Mutating a minibinder against Methanospirillum CheD

The surface this binder covers on the probable chemoreceptor glutamine deamidase CheD from Methanospirillum is made mostly of strands and loops. The strands offer hydrophobic side chains beside polar and charged ones, while the loops carry glycines, methionines, phenylalanines and several basic residues.

The target sequence is: MTTPPVFTRDQKDLVIIGIGEWSVGNTVMTSIGLGSCVGLILHDEEKKIGGLAHVMLPKSSGKPGEREGKYADTAVTILLQNLAGKGCKSSSLKAKLAGGASMFQNFSGNLNIGERNVDALRDLLKANSIPIIKEDIGGTVGRTITYFPREGGRLVIRQADGATREI

The starting minibinder, 83 residues long, is: MNYFTITYEKDEDGNLLNADAVGITKEEFDLLAKRWKPFDTENELFQAKEVDEESGIVSIAIMTDKPITEEYALSVIKEVLKQ

Predicted structure:
Amino acid sequence: MTTPPVFTRDQKDLVIIGIGEWSVGNTVMTSIGLGSCVGLILHDEEKKIGGLAHVMLPKSSGKPGEREGKYADTAVTILLQNLAGKGCKSSSLKAKLAGGASMFQNFSGNLNIGERNVDALRDLLKANSIPIIKEDIGGTVGRTITYFPREGGRLVIRQADGATREI
Amino acid sequence: MNYFTITYEKDEDGNLLNADAVGITKEEFDLLAKRWKPFDTENELFQAKEVDEESGIVSIAIMTDKPITEEYALSVIKEVLKQ
Repeated sequence: MTTPPVFTRDQKDLVIIGIGEWSVGNTVMTSIGLGSCVGLILHDEEKKIGGLAHVMLPKSSGKPGEREGKYADTAVTILLQNLAGKGCKSSSLKAKLAGGASMFQNFSGNLNIGERNVDALRDLLKANSIPIIKEDIGGTVGRTITYFPREGGRLVIRQADGATREI
Repeated sequence: MNYFTITYEKDEDGNLLNADAVGITKEEFDLLAKRWKPFDTENELFQAKEVDEESGIVSIAIMTDKPITEEYALSVIKEVLKQ
């Protein structure tokens, strides 16, 4: 079997991470419907915990009260702070990225927000010396992702066209 | 039956800044619908939304017999923006 089940677990054990939201822990985490948004995963394999943020835009406006996961820069910061609070060293973290599609050109115009989100996250992760070990980014097809901290940090990706893969 | 999400960002005046639409499965829709507030527009079987006024993010999950098109997604956004 090459396609792992995405929703075979009791829904009480599943944390849903909406746009601009984030979570850190060892529970299974899902972000549904990634278009130009990017799922940012930071995983600590030794501790079997990690974080997921559903990033919408590359750079924060500095406005207070916004969800920390909305922007690439604040998402990286808030995940690092909370993982450090759980005893994770940044030198132990590995990143995975998924999303950054460009689905409806009229919505995006010439901005290519998906590409900009991915580029911002790559730069921020490099600046923090966090390697990106897996990516499933770009294209024109949306994604739903599920992150399994206790199962090797595997990331199951269902594309809107029905294809499923694991990275 | 078709299931999808629409996500958009509005400014403080309520103007549309960004929008995106993504096809999802029935199972994914059911997960969102359990968490979000239901709402109806005419001719839709079921819609649910989450509004974050602080960030201006609006997320909508839709179950409909209509195809997933940019025109349809924009019409839904326009109706929600009128509320």

All structures and outcomes here are computed rather than measured, so treat them as likely but unverified. Each trial makes one mutation in the template, meaning the best design so far, and is judged against it.

1. Aspartate goes in place of Glu79, a residue in the binder's second helix with no lasting contact with the target. The mutation likely makes the binder neither tighter nor looser than the template. Asp79 also stays out of the interface, so shortening the side chain while keeping its charge probably changes little for CheD. The template keeps Glu79.

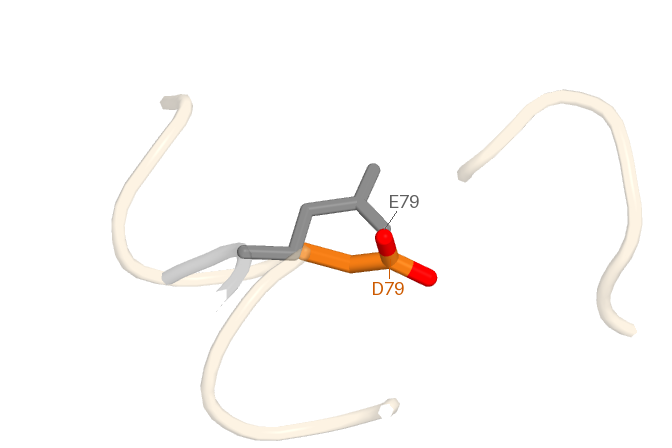
Aspartate (orange) in place of Glu79 (gray), with no target residue, otherwise shown in blue, near enough to draw. These views use one predicted model apiece and draw its polar contacts as dashes; a bond that most other predictions lack is treated as absent in the text.

2. Asparagine goes in place of Ser55, a binder loop residue that rests against target Lys70 and hydrogen-bonds to it through the binder backbone. The predicted affinity is about level with the template's. Asn55 keeps both interactions and also touches target Glu66. A backbone hydrogen bond can survive a modest change of side chain, which may explain the tolerance. Ser55 stays.

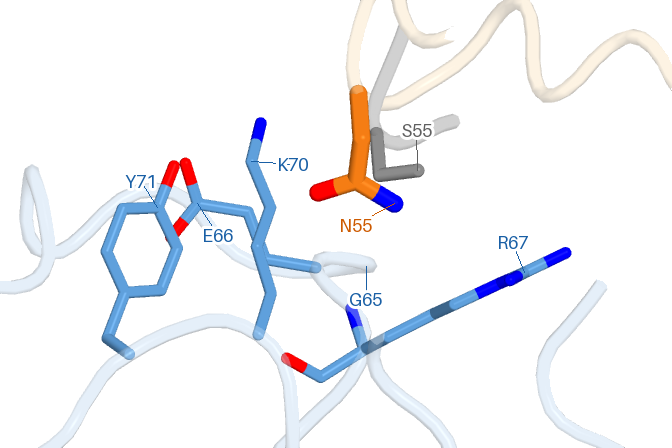
Asparagine in place of Ser55, beside target Glu66, Arg67 and Lys70.

3. Tyrosine goes in place of Thr25, which sits in a binder loop against target Arg158. Next to the template, this variant is predicted to bind worse. Tyr25 still meets Arg158 and adds a hydrogen bond to the backbone of target Gly162, with small gains and losses elsewhere. The contacts do not explain the decline, and the mutation is dropped.

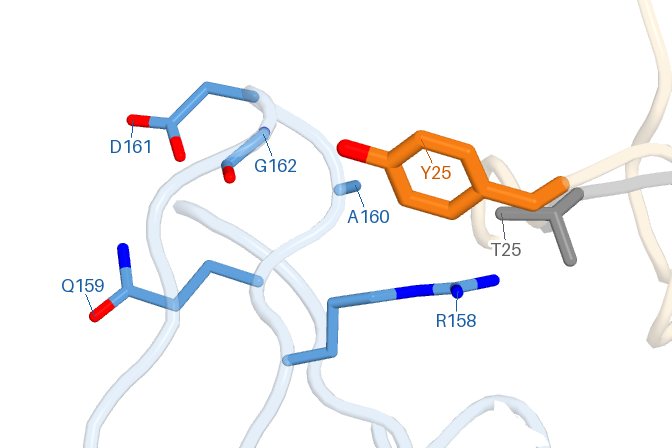
Tyrosine in place of Thr25, with the target stretch from Arg158 to Gly162.

4. Methionine goes in place of Glu28 in the binder's first helix. The glutamate lies against target Phe7, Ile32, Thr144 and Arg158, with a hydrogen bond to Thr144 and a salt bridge to Arg158. The mutation likely makes a much looser binder. Met28 touches only Ile32 and Thr144, and the binder shifts on the target. Methionine offers similar reach without the carboxylate, so the lost polar bonds probably help hold the helix in position. Glu28 stays.

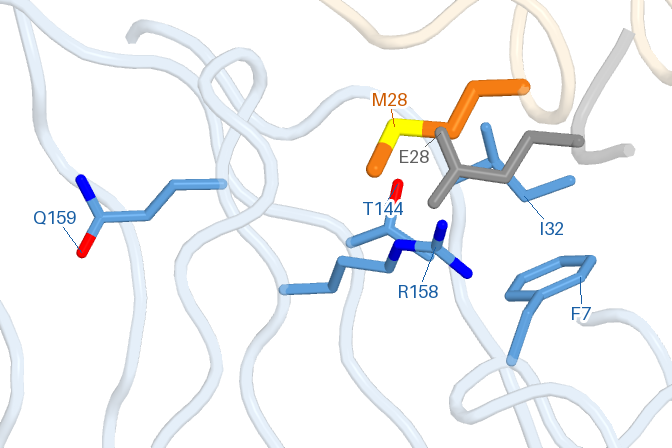
Methionine in place of Glu28, among target Phe7, Ile32, Thr144 and Arg158.

5. Phenylalanine goes in place of the same Glu28, the binder's polar link to target Thr144 and Arg158. The result is a large loss of predicted affinity. The variant cannot be placed reliably on the target, so its contacts are unknown. Plausibly the rigid ring both forfeits the polar bonds and fits the space poorly. The template is unchanged.

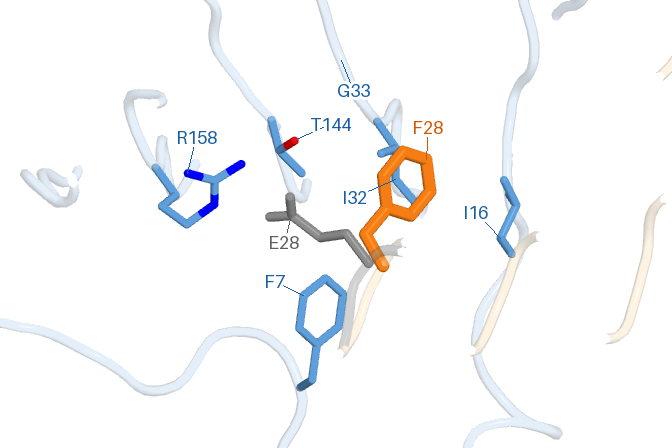
Phenylalanine in place of Glu28, laid onto the template's pose near target Phe7, Ile32, Thr144 and Arg158.

6. Tryptophan goes in place of Val22, on the binder's second strand, where the valine lies over target Gly33 and Gly142. Compared with the template, the variant is expected to bind far worse. Trp22 keeps Gly142 but trades Gly33 for target Gly35 and Met103, and binder Glu70 loses contacts with target Asn106. Glycines let a partner come close to the backbone, which probably suits a compact valine and leaves too little room for an indole. Val22 is retained.

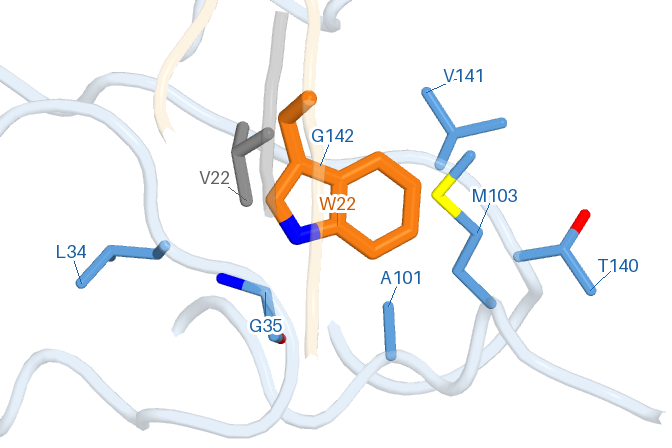
Tryptophan in place of Val22, near target Gly35, Met103 and Gly142.

7. Tyrosine goes in place of Arg35, which extends from the binder's first helix to touch target Ile16 and hydrogen-bond to its backbone. This likely loosens binding relative to the template. Tyr35 still touches Ile16, but the hydrogen bond is gone, as are some contacts elsewhere. Arginine's flexible chain presumably brings a donor to the backbone in a way the stiff ring cannot. The mutation is set aside.

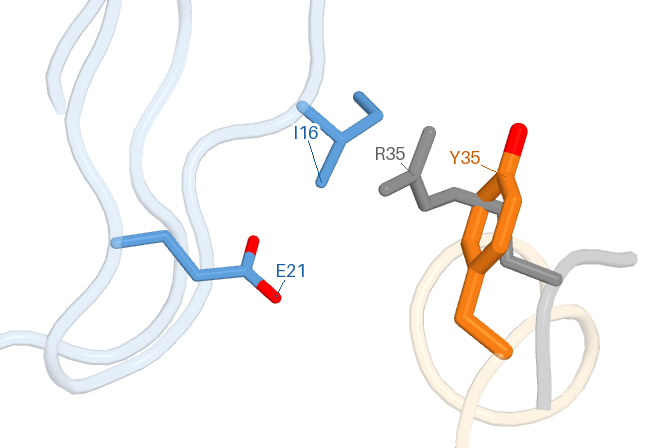
Tyrosine in place of Arg35, with target Ile16 and Glu21.

8. Tyrosine goes in place of Leu31, a residue of the binder's first helix nestled among target Phe7, Gln11, Ile16 and Ile32. Predicted affinity falls sharply. Tyr31 still reaches the hydrophobic members of that group, but the binder moves, and its Thr7 and Leu32 come away from target Ile19 and Ile32, respectively. The patch seems unable to take a ring without disturbing nearby packing. Leu31 stays.

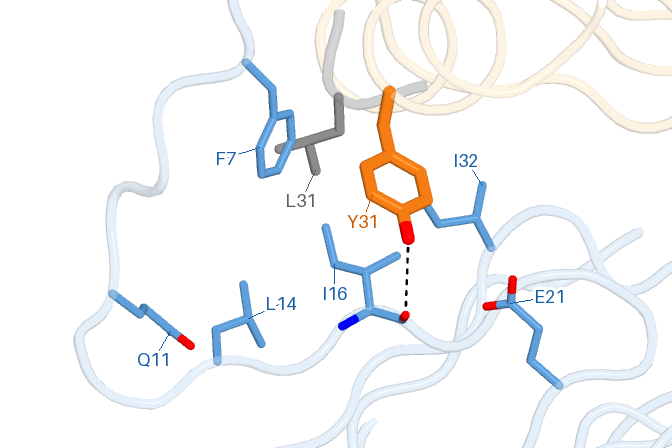
Tyrosine in place of Leu31, among target Phe7, Gln11, Ile16 and Ile32.

9. Glutamine goes in place of Glu12, a binder loop residue that forms a salt bridge with target Lys63. The variant is predicted to bind about as well as the template. Gln12 only grazes the lysine, while binder Glu70 gains a hydrogen bond to the backbone of target Gln105. Salt bridges between loops often add little because water competes for both charges, and that may apply here. The template keeps Glu12.

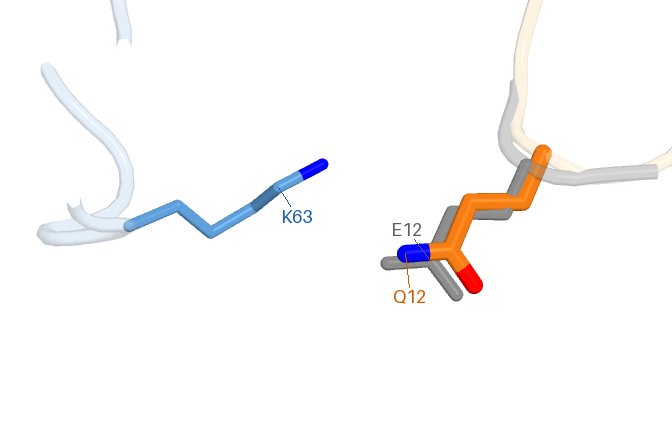
Glutamine in place of Glu12, with target Lys63.

10. Alanine goes in place of Glu28, the binder helix residue that bonds to target Thr144 and Arg158 and touches target Phe7 and Ile32. The mutation likely gives a looser binder than the template. Ala28 reaches only Ile32. The penalty is milder than with methionine or phenylalanine, suggesting that losing the carboxylate is costly and that a large nonpolar replacement adds to the cost. Glu28 again stays.

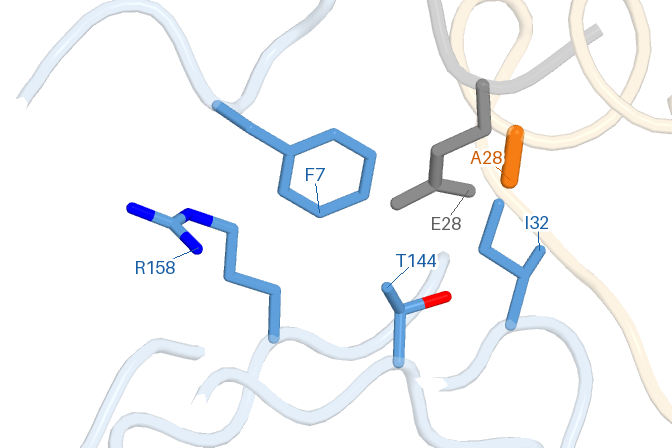
Alanine in place of Glu28, with target Phe7, Ile32, Thr144 and Arg158.

11. Leucine goes in place of Thr5, on the binder's first strand, where the threonine only brushes target Gly33. This variant shows a gain in predicted affinity. Leu5 now sits against Gly33, with the other contacts essentially unchanged. The longer, nonpolar side chain probably fills a gap over the glycine that threonine leaves open. The Leu5 design becomes the template.

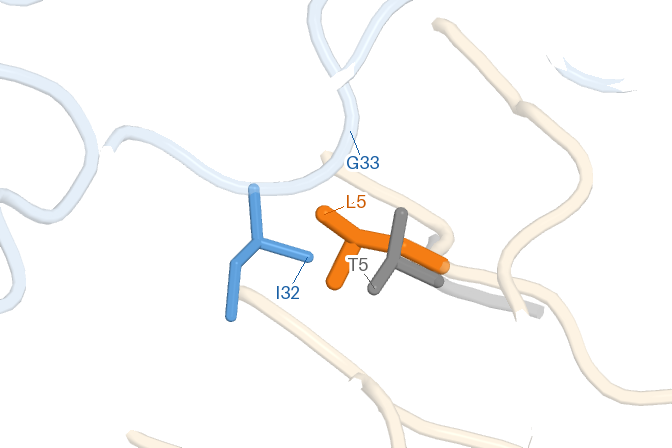
Leucine in place of Thr5, beside target Ile32 and Gly33.

12. Proline goes in place of Ala21, which touches target Phe104 from the binder's second strand. Next to the new template, the variant is modelled as binding worse. Pro21 still meets Phe104, though binder Glu70 no longer rests on nearby target Asn106. Proline lacks a backbone NH and restricts backbone angles, so it may distort the strand. Ala21 is kept.

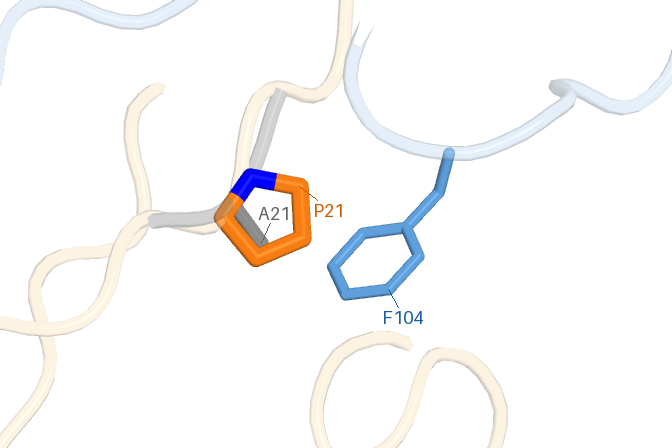
Proline in place of Ala21, next to target Phe104.

13. Tyrosine goes in place of Asp20, also on the binder's second strand. The aspartate lies against target Gly35 and hydrogen-bonds to both the side chain and backbone of target Ser36. The mutation likely makes binding much looser. Tyr20 touches target Gly35, Cys37 and Met103, but the bonds to Ser36 vanish. This loop appears to favor a short hydrogen-bond acceptor over added aromatic surface, and Asp20 stays.

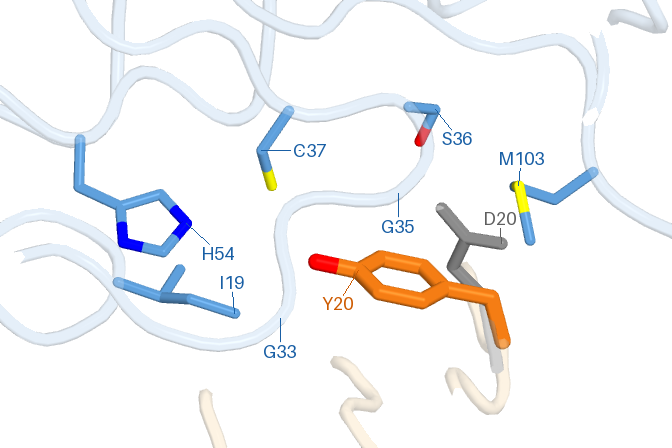
Tyrosine in place of Asp20, near target Gly35, Ser36, Cys37 and Met103.

14. Phenylalanine goes in place of Leu31, which in this template touches target Phe7, Ile16 and Ile32 from the first helix. The computed affinity drops steeply. Phe31 has the same partners, but binder Arg35, a helical turn away, loses its hold on target Ile16. Since tyrosine also fares badly here, the likely problem is the ring's size and shape rather than a hydroxyl group. Leu31 remains.

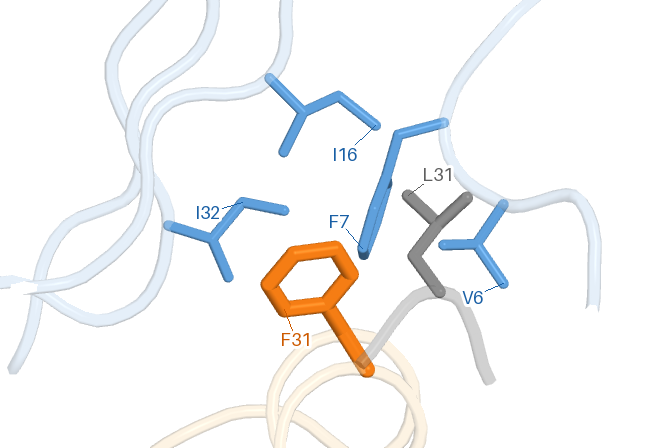
Phenylalanine in place of Leu31, with target Val6, Phe7, Ile16 and Ile32.

15. Glutamine goes in place of Ile57, on the binder's fourth strand, where it contacts target Ile19, Met56 and Lys70. The variant is predicted to bind worse than the template. Gln57 keeps Ile19 and Met56 but leaves Lys70, and binder Ser55 loses its backbone hydrogen bond to that lysine. A polar amide is probably a poor match for this largely greasy spot. The template keeps Ile57.

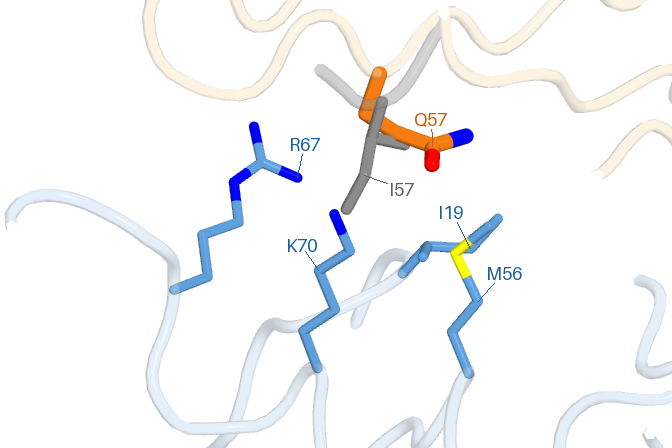
Glutamine in place of Ile57, among target Ile19, Met56, Arg67 and Lys70.

16. Leucine goes in place of Glu9, which forms a salt bridge from the binder's first strand to target Lys70. The mutation likely makes a tighter binder than the template. Leu9 settles against target Met56, Leu57 and Lys70, and gains elsewhere include a hydrogen bond from binder Asn18 to target Ser36. Covering these hydrophobic residues, and perhaps the lysine's hydrocarbon stem, seems worth more than the charge pair. The template now carries both Leu5 and Leu9.

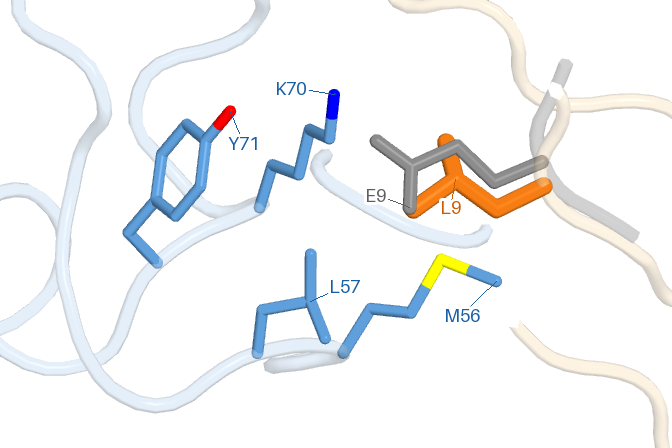
Leucine in place of Glu9, with target Met56, Leu57, Lys70 and Tyr71.

17. Aspartate goes in place of Val58, a residue of the binder's fourth strand with no persistent target contact. The outcome is a loss of predicted affinity. Asp58 does not engage CheD either, yet binder Leu9 parts from target Lys70 and binder Ser55 loses a hydrogen bond to target Arg67. Aspartate is charged and a poor strand former, so it may unsettle the sheet that supports these contacts. Val58 stays.

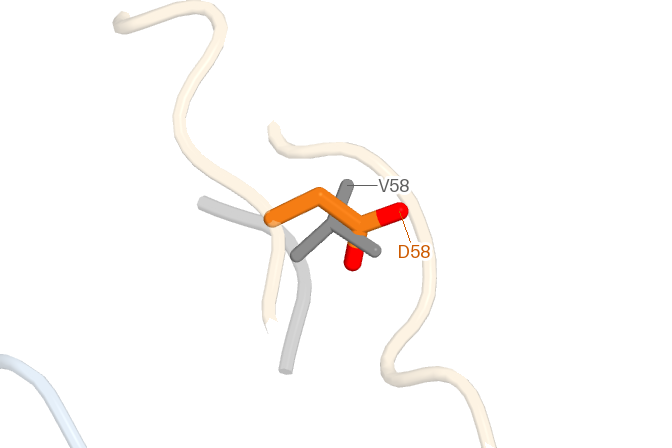
Aspartate in place of Val58, with no target residue close enough to show.

18. Tyrosine goes in place of Ser55. In the current template, this loop serine hydrogen-bonds to the backbone of target Arg67 and still touches and bonds to target Lys70. The variant is expected to bind worse than the template. Tyr55 exchanges all of these for contact with target Tyr71. Given that asparagine is tolerated in the starting design, the ring is probably too bulky to keep the loop seated by Lys70. The mutation is not kept.

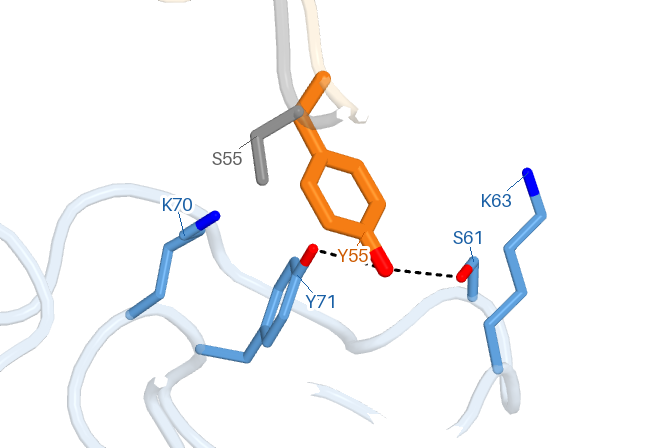
Tyrosine in place of Ser55, with the template laid onto the new pose near target Ser61, Lys63, Lys70 and Tyr71.

The best design overall comes from trial 16, with leucine in place of Thr5 and leucine in place of Glu9. It is predicted to bind far better than the starting design, and its interface is modelled with confidence.

Its sequence is: MNYFLITYLKDEDGNLLNADAVGITKEEFDLLAKRWKPFDTENELFQAKEVDEESGIVSIAIMTDKPITEEYALSVIKEVLKQ

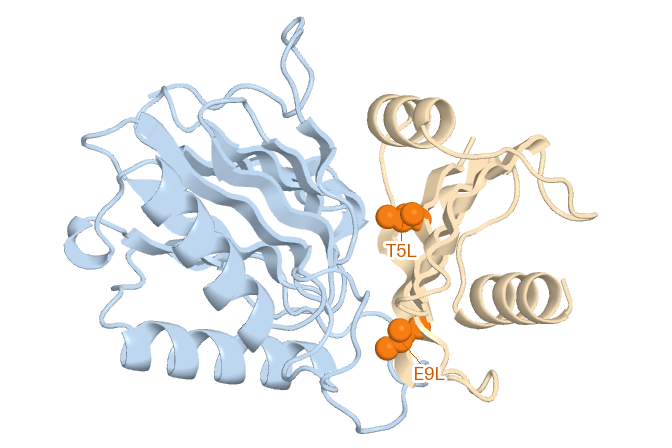
The final complex, with the target in pale blue, the binder in pale orange, and binder Leu5 and Leu9 as orange spheres.

For this face of CheD, the predictions favor well-placed polar anchors surrounded by aliphatic side chains. The main anchors are binder Asp20, bonded to target Ser36, and binder Glu28, bonded to target Thr144 and Arg158. They are supported by binder Arg35 reaching the backbone of target Ile16, and by a small polar residue at binder position 55 beside target Lys70. Other charge pairs look dispensable, including that of binder Glu12 with target Lys63.

For packing, the predictions favor leucine at binder position 5 over target Gly33, at position 9 against target Met56 and Leu57, and at position 31 among target Phe7, Ile16 and Ile32. They also favor keeping the binder's compact Val22 over the target's glycines and its Ile57 against target Ile19 and Met56. They argue against proline at binder position 21, aspartate at position 58, and aromatic rings at positions 20, 22, 25, 28, 31, 35 and 55, where every ring tried lowers predicted affinity, even when it makes new contacts.